# Reading a minibinder's interface with a Tubby domain

A tyrosine on a loop of the target meets the very tip of the binder, next to a patch of phenylalanines and other nonpolar side chains. The target is a Tubby C-terminal domain-containing protein from Scenedesmaceae, and its partner is a helical minibinder of 63 residues. None of these binders has been made or tested: structures and binding effects alike are computed.

Target sequence: MSGYPPPQAAPAASAAGHAAAAGHAPAGTAQQLVVVSPNFCLPQQVTLVMQESLGAYRNDDFHICDASGTTFFLLKAAPYSVSGRRALLDAYGQPCIHMERKLTSLRGSWQLLRSRDGLQLAVVKPSLSSFTPTIKVMLNDGDDNPDFIIAGDFRAKSFAITQCRSNAVIGRVKKESSHASVNAFLMSQLVGAQKYFVSIEPGVDAAFVVALATLCDEIFHDQQR

Starting binder: MESPFQRYREALAVMRDVEASKSYSGLTPEEAALFRAYKDAPPEDRQAFAIQFLVLKEERERR

Predicted starting complex, target first:
Amino acid sequence: MSGYPPPQAAPAASAAGHAAAAGHAPAGTAQQLVVVSPNFCLPQQVTLVMQESLGAYRNDDFHICDASGTTFFLLKAAPYSVSGRRALLDAYGQPCIHMERKLTSLRGSWQLLRSRDGLQLAVVKPSLSSFTPTIKVMLNDGDDNPDFIIAGDFRAKSFAITQCRSNAVIGRVKKESSHASVNAFLMSQLVGAQKYFVSIEPGVDAAFVVALATLCDEIFHDQQR
Amino acid sequence: MESPFQRYREALAVMRDVEASKSYSGLTPEEAALFRAYKDAPPEDRQAFAIQFLVLKEERERR
Repeated sequence: MSGYPPPQAAPAASAAGHAAAAGHAPAGTAQQLVVVSPNFCLPQQVTLVMQESLGAYRNDDFHICDASGTTFFLLKAAPYSVSGRRALLDAYGQPCIHMERKLTSLRGSWQLLRSRDGLQLAVVKPSLSSFTPTIKVMLNDGDDNPDFIIAGDFRAKSFAITQCRSNAVIGRVKKESSHASVNAFLMSQLVGAQKYFVSIEPGVDAAFVVALATLCDEIFHDQQR
Repeated sequence: MESPFQRYREALAVMRDVEASKSYSGLTPEEAALFRAYKDAPPEDRQAFAIQFLVLKEERERR
């Protein structure tokens, strides 16, 4: 009985095993999903524009902006490294999350680390499901029971991150520009083939969702041959 | 030196204040249109309307 806000309706198709991790808030109290900082949690949905990680784009820093062009995060260019380590910076240029392969993992797992001290925030494991790829996300490395499942069409940039405990969608990735259909006055139609939208649900740490979206892009780009 | 997260929180606070006023009698036509667009928008699109409303309000107050 986590303190996370009640969800919008979400697909629960692959979220069979809920983690035994400690519960939290009393019923009826709005709660945040804090991973890096409560400062990254807003009481309304946040939508950001991200860049696909493809070829030469790994060599460039990317501003992760809202539709008006305001930078919320900066994704640093990938350094040459065996782990594929990348840094996500906040709007002030301070590192908040590092993303890297777990080199001791036989399954090609990734991890998210808090930048200031290296604390493991999450482990990210691709599922072995052959026809419907999914990604398991564990906040604790101990028991392989996912706290979140990421599922959908990764190649089409159309997938959702679902919290297993509540079946709530906490974030979505999409390629389609719903911004243009809402208000041509205010919304940009600047999304090209190399860009996609990430939405973060109210109360959810935006850095966490952005980092997960980045990893999904990394994991499935190599499969687009 | 205001973060974009703090800026959005400020915009949302302004939206709540406008909604609570009921009459909307202090708004310019452009502000009223933005507020209506904000209220009618799906959640994924409200961010831009709230920010633009805040920008217009701040510009009007600076004169």

Each variant edits the running best, initially the starting binder, and is compared with it.

## The N-terminal loop and helix 1

Should the binder edit M1→V make binding worse than in the starting design?

Prediction: No, it should bind better. Position 1 sits in the binder's opening loop and hydrogen bonds to target Y92 through its backbone, whether it holds methionine or the shorter, branched valine. That unchanged contact doesn't explain the gain. V1 is carried forward.

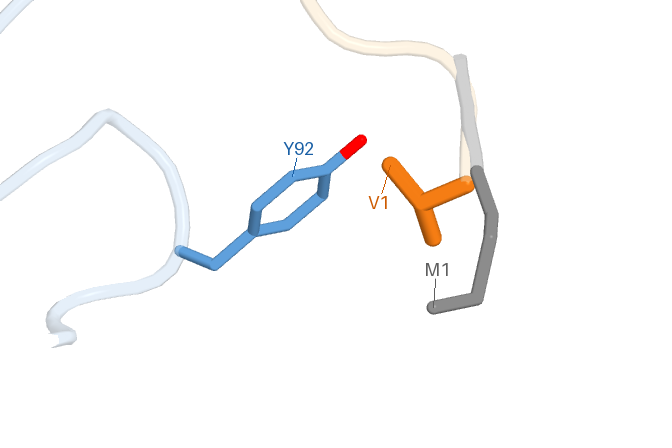
M1→V beside target Y92, with the old side chain in gray, the new one in orange and target residues in blue. Here and below, any dashes link polar atoms that lie close in one sampled model; the text follows the consensus of the predictions, so the two can differ.

Which way, if any, does binding move with E2→F + F5→V?

Prediction: Sharply downward. Binder E2 only grazes target Y92, but F5, on helix 1, nestles among target F40, L42, F72, F73 and A206. The variant cannot be placed reliably on the target, so its contacts are unknown. Valine may be too small to fill that hydrophobic pocket, though the two edits can't be separated here. Neither is kept.

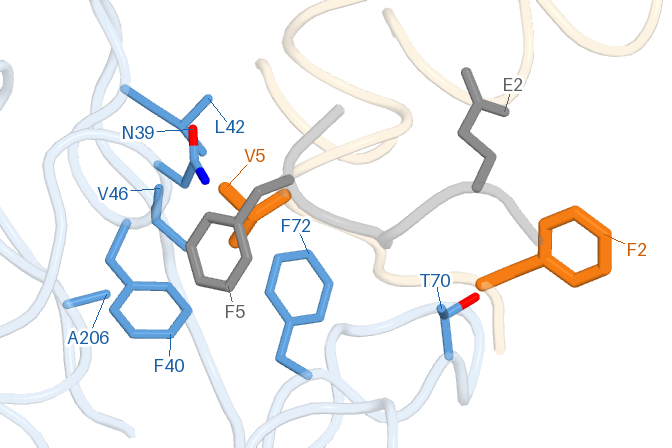
E2→F + F5→V laid onto the earlier design's pose, with target residues including F40, L42, F72 and A206.

What's the verdict on L12→F + Q52→L?

Prediction: Favorable, with improved binding. On helix 1, binder L12 rests against target P43 and Q44, and the larger phenylalanine reaches V46 as well. Nearby, binder Y8 trades its hydrogen bond to the target's Q45 backbone for one to D66, and settles against D66 and F72. Position 52, on helix 3, makes no lasting contact either way, so the new ring looks the likelier cause. Both edits join the running best.

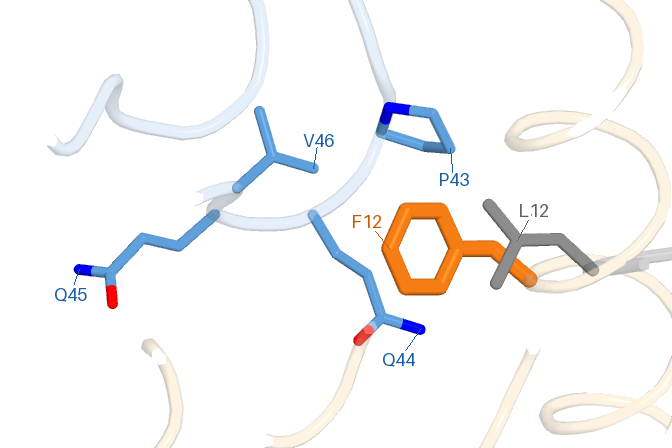
L12→F with target P43, Q44, Q45 and V46.

Would the Y8→R variant outcompete the running best for the target?

Prediction: No, it would plausibly lose. Binder Y8 lies against target L42, V46, D66 and F72 and hydrogen bonds to D66. Arginine keeps L42 and F72, forms a salt bridge with D66 and hydrogen bonds to S68 and T70, while binder E44 gains a salt bridge with target K174. These polar links apparently fail to repay the loss of the ring's packing, perhaps because water competes for them. Y8 stays.

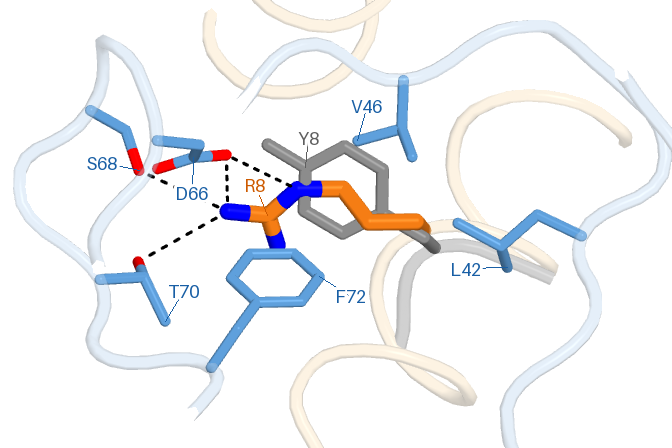
Y8→R among target L42, V46, D66, S68, T70 and F72.

Should we expect F5→Y to bind worse than the running best?

Prediction: Yes, far worse. Tyrosine adds only a hydroxyl to the ring that sits among target F40, L42, F72, F73 and A206, yet no dependable bound arrangement emerges. The pocket probably has neither room nor a partner for that polar group. Taken with the valine variant, this suggests a close fit to phenylalanine, which stays.

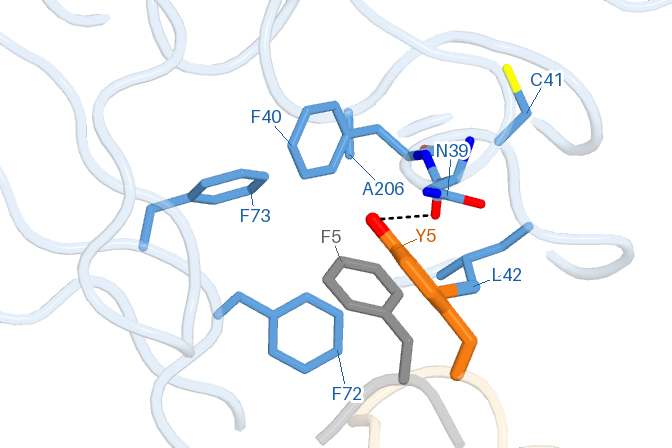
F5→Y with target residues including F40, L42, F72, F73 and A206.

In which direction, if any, does F12→L shift binding?

Prediction: Downward, by a lot. Leucine still meets target P43 and Q44 but falls short of V46, and binder Y8 loses its hydrogen bond to target D66 and its packing against D66 and F72. Because binder L52 remains, this reversal isolates position 12. The ring seems to help both directly and by positioning Y8, a helical turn away. F12 is retained.

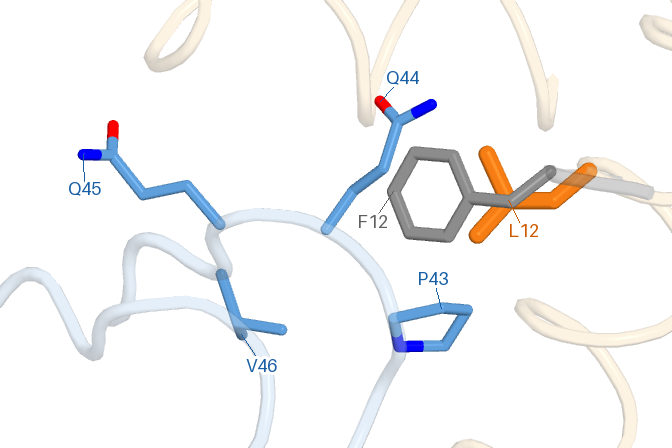
F12→L beside target P43, Q44, Q45 and V46.

How does S3→V fare?

Prediction: Unfavorably, with weaker binding. In the opening loop, binder S3 leans on target Y92 and makes a backbone hydrogen bond to it. Valine preserves the packing but loses the bond, possibly because its branched side chain changes the loop's preferred shape. The running best keeps S3.

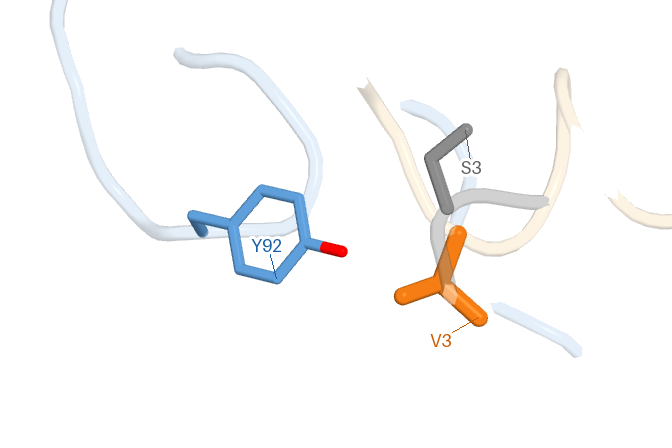
S3→V next to target Y92.

## Helix 3 and its surroundings

Would Q47→N win out over the running best?

Prediction: Yes, plausibly it would. Binder Q47, on helix 3, touches target V46 and T47 and hydrogen bonds to the T47 backbone. Asparagine, one carbon shorter, keeps that bond and the V46 contact while giving up the packing against T47. Binder Y8 also leaves target V46. A shorter amide might make the same bond with less flexibility to lose, but the contacts alone don't account for the improvement. N47 is carried forward.

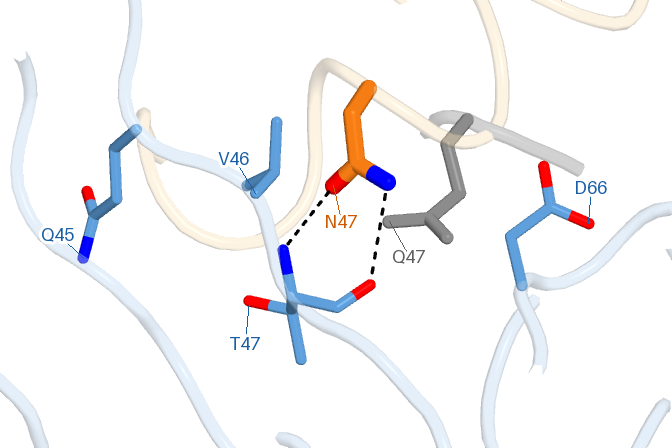
Q47→N with target Q45, V46, T47 and D66.

Is V55→R likely to bind worse than the running best?

Prediction: No, about the same. Binder V55, farther along helix 3, has no stable contact with the target, and the long arginine only just reaches target S68. Its charge probably stays mostly in water. The edit is not adopted.

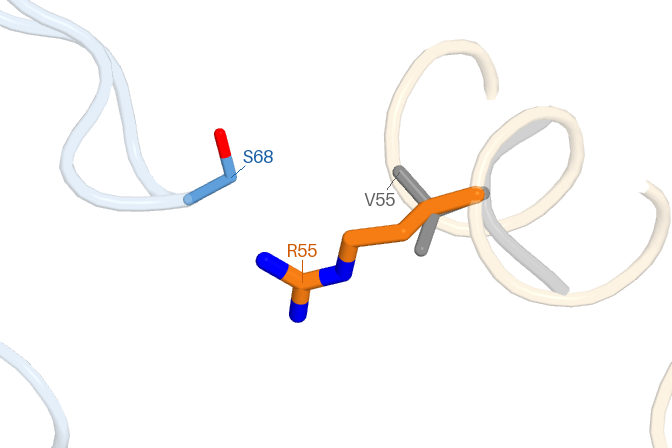
V55→R near target S68.

Does Y24→F + E44→G move binding in either direction?

Prediction: No directional change. Binder position 24 is in a loop and stays clear of the target with either ring. Position 44, on helix 3, hydrogen bonds to target Q45 and T47 through its backbone, and glycine does so too. That likely explains why the glutamate side chain can go. Neither edit is taken up.

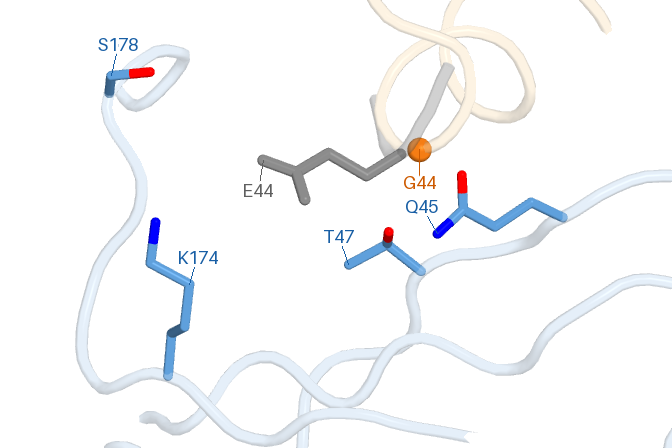
E44→G with target Q45, T47, K174 and S178.

What's the call on K22→H + F49→L?

Prediction: Neutral, with binding essentially unchanged. Binder loop position 22 doesn't engage the target before or after. On helix 3, L49 finds a hydrophobic contact with target V182 that F49 lacks. Binder E44 adds a backbone hydrogen bond to target N183, and binder D45 meets target S181. These additions seem to be worth little, and the running best stands.

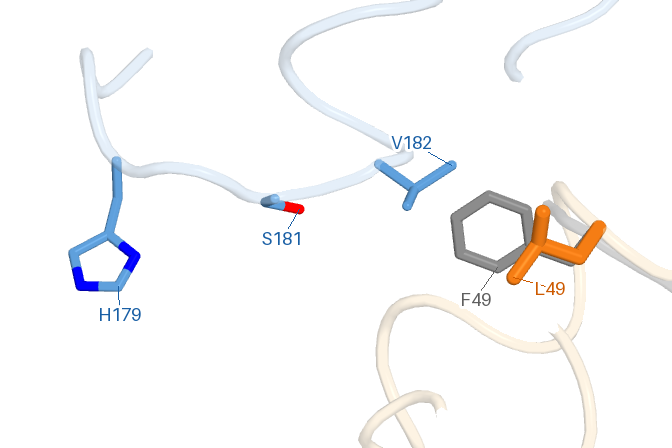
F49→L beside target H179, S181 and V182.

## Around the rim of the interface

Would P4→W + F49→H beat the running best to the target?

Prediction: No, it would plausibly lose by a wide margin. Binder P4, at the start of helix 1, fits against target F72 and A91. Tryptophan meets T70 and F72 instead, and binder V1 and S3 lose their hold on target Y92. Binder H49, replacing a residue with no settled contact, merely skims target H179, S181 and V182.

Swapping a compact, rigid proline for a bulky ring may dislodge the opening loop, although no variant tests either edit alone. Both are dropped.

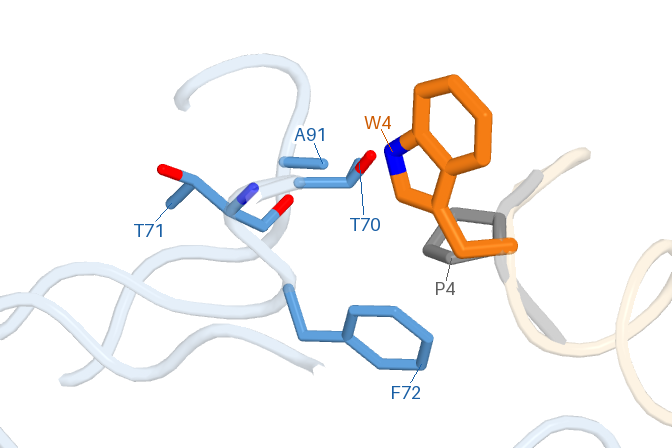
P4→W with target T70, T71, F72 and A91, the old binder laid onto the new pose.

Should K22→H + I51→L bind less well than the running best?

Prediction: No, about equally well. Binder position 22 again stays out of contact. On helix 3, isoleucine and leucine at position 51 both just brush target D66 and S68, so moving a methyl branch presumably changes little. Neither edit is kept.

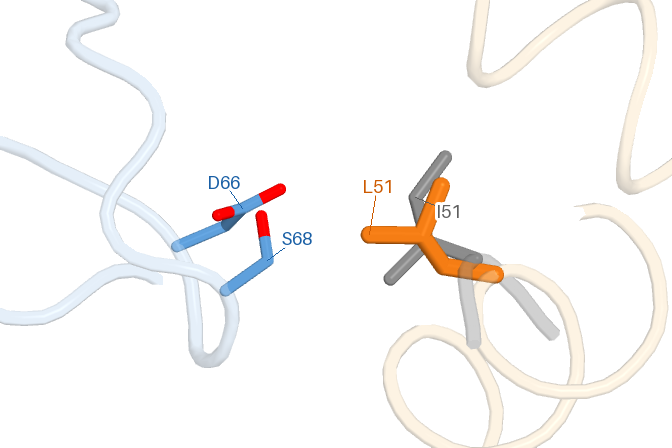
I51→L near target D66 and S68.

What change in binding, if any, follows E2→K?

Prediction: No shift either way. The edit reverses a charge in the binder's opening loop, but both side chains make only glancing contact with target Y92. The target appears indifferent to the sign of the charge here. E2 remains.

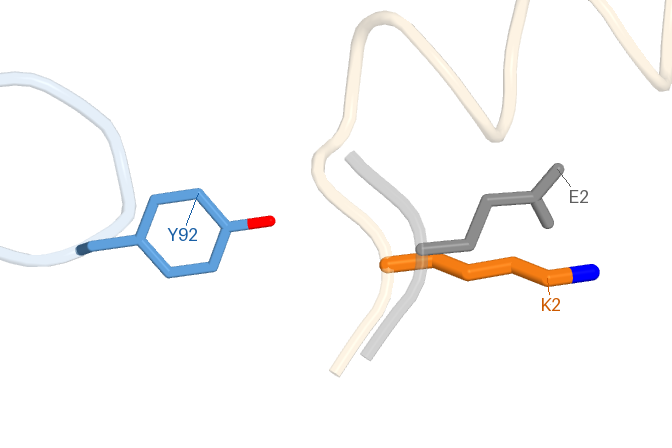
E2→K beside target Y92.

What's the verdict on V1→M?

Prediction: Neutral, with binding much as before. Restoring methionine keeps the backbone hydrogen bond to target Y92 and adds packing against it, while binder I51 settles onto target S68. Valine's earlier predicted advantage doesn't reappear in this background, which argues against a firm preference between the two. V1 stays.

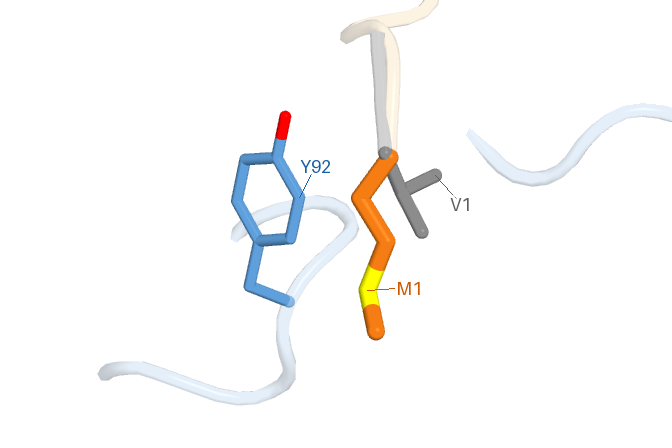
V1→M next to target Y92.

Would A48→V outcompete the running best?

Prediction: Plausibly not, as they look evenly matched. Binder A48, on helix 3, hardly reaches target A67, whereas the larger valine rests against both A67 and V182. Binder E44 also gains a salt bridge with target K174, binder D45 a hydrogen bond to target S178, and binder I51 a contact with target S68. Why these bring no benefit is unclear from the contacts. A48 is retained.

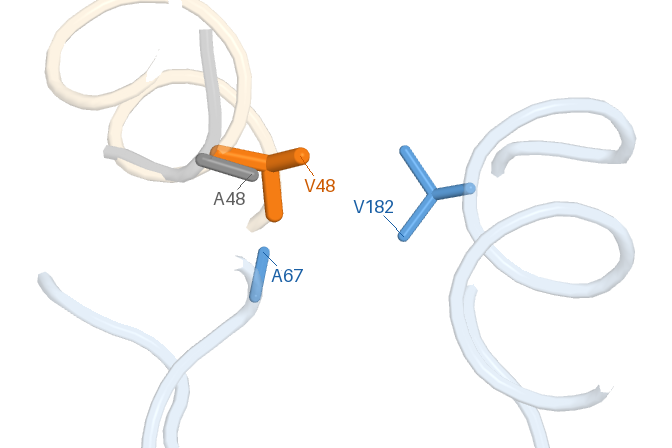
A48→V with target A67 and V182.

## The interface as a whole

The best design overall carries M1→V + L12→F + Q47→N + Q52→L. It is predicted to bind far better than the starting binder, and its interface is modelled with confidence.

Final binder: VESPFQRYREAFAVMRDVEASKSYSGLTPEEAALFRAYKDAPPEDRNAFAILFLVLKEERERR

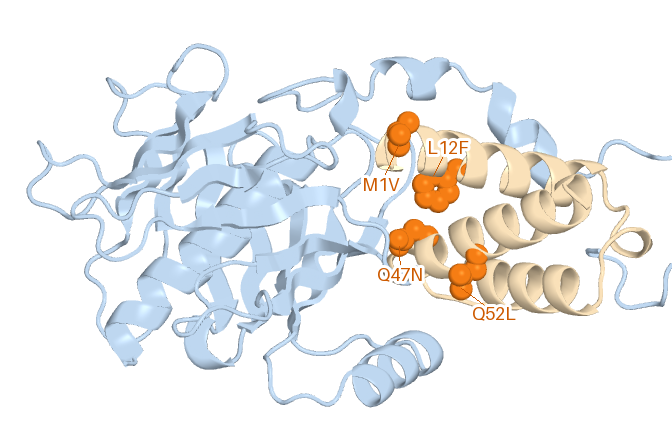
The whole final complex, with the target in pale blue, the binder in pale orange and side chains that differ from the start as orange spheres.

The predictions favor a binder anchored by an aromatic face on helix 1. Position 5 calls for phenylalanine in the pocket of target F40, L42, F72, F73 and A206. Position 8 favors tyrosine, which combines ring packing with a hydrogen bond to target D66. Position 12 favors phenylalanine, large enough to span target P43, Q44 and V46.

Polar contacts surround this core. Binder S3 holds target Y92, probably helped by the compact P4. On helix 3, asparagine is preferred to glutamine at position 47 for meeting the target's T47 backbone, while position 44 works through its own backbone. Binder R9 hydrogen bonds to the backbone of target N39 and C41, and binder Y38 to target Q44, though no variant tests their importance.

The predictions argue against a hydroxyl at binder position 5, arginine at 8, leucine at 12 and valine at 3. Paired edits also cast suspicion on a small side chain at 5 and a bulky one at 4. Extra contacts near target V182 bring no predicted gain, so the priority is to preserve the fit of the aromatic face and the backbone hydrogen bonds around it.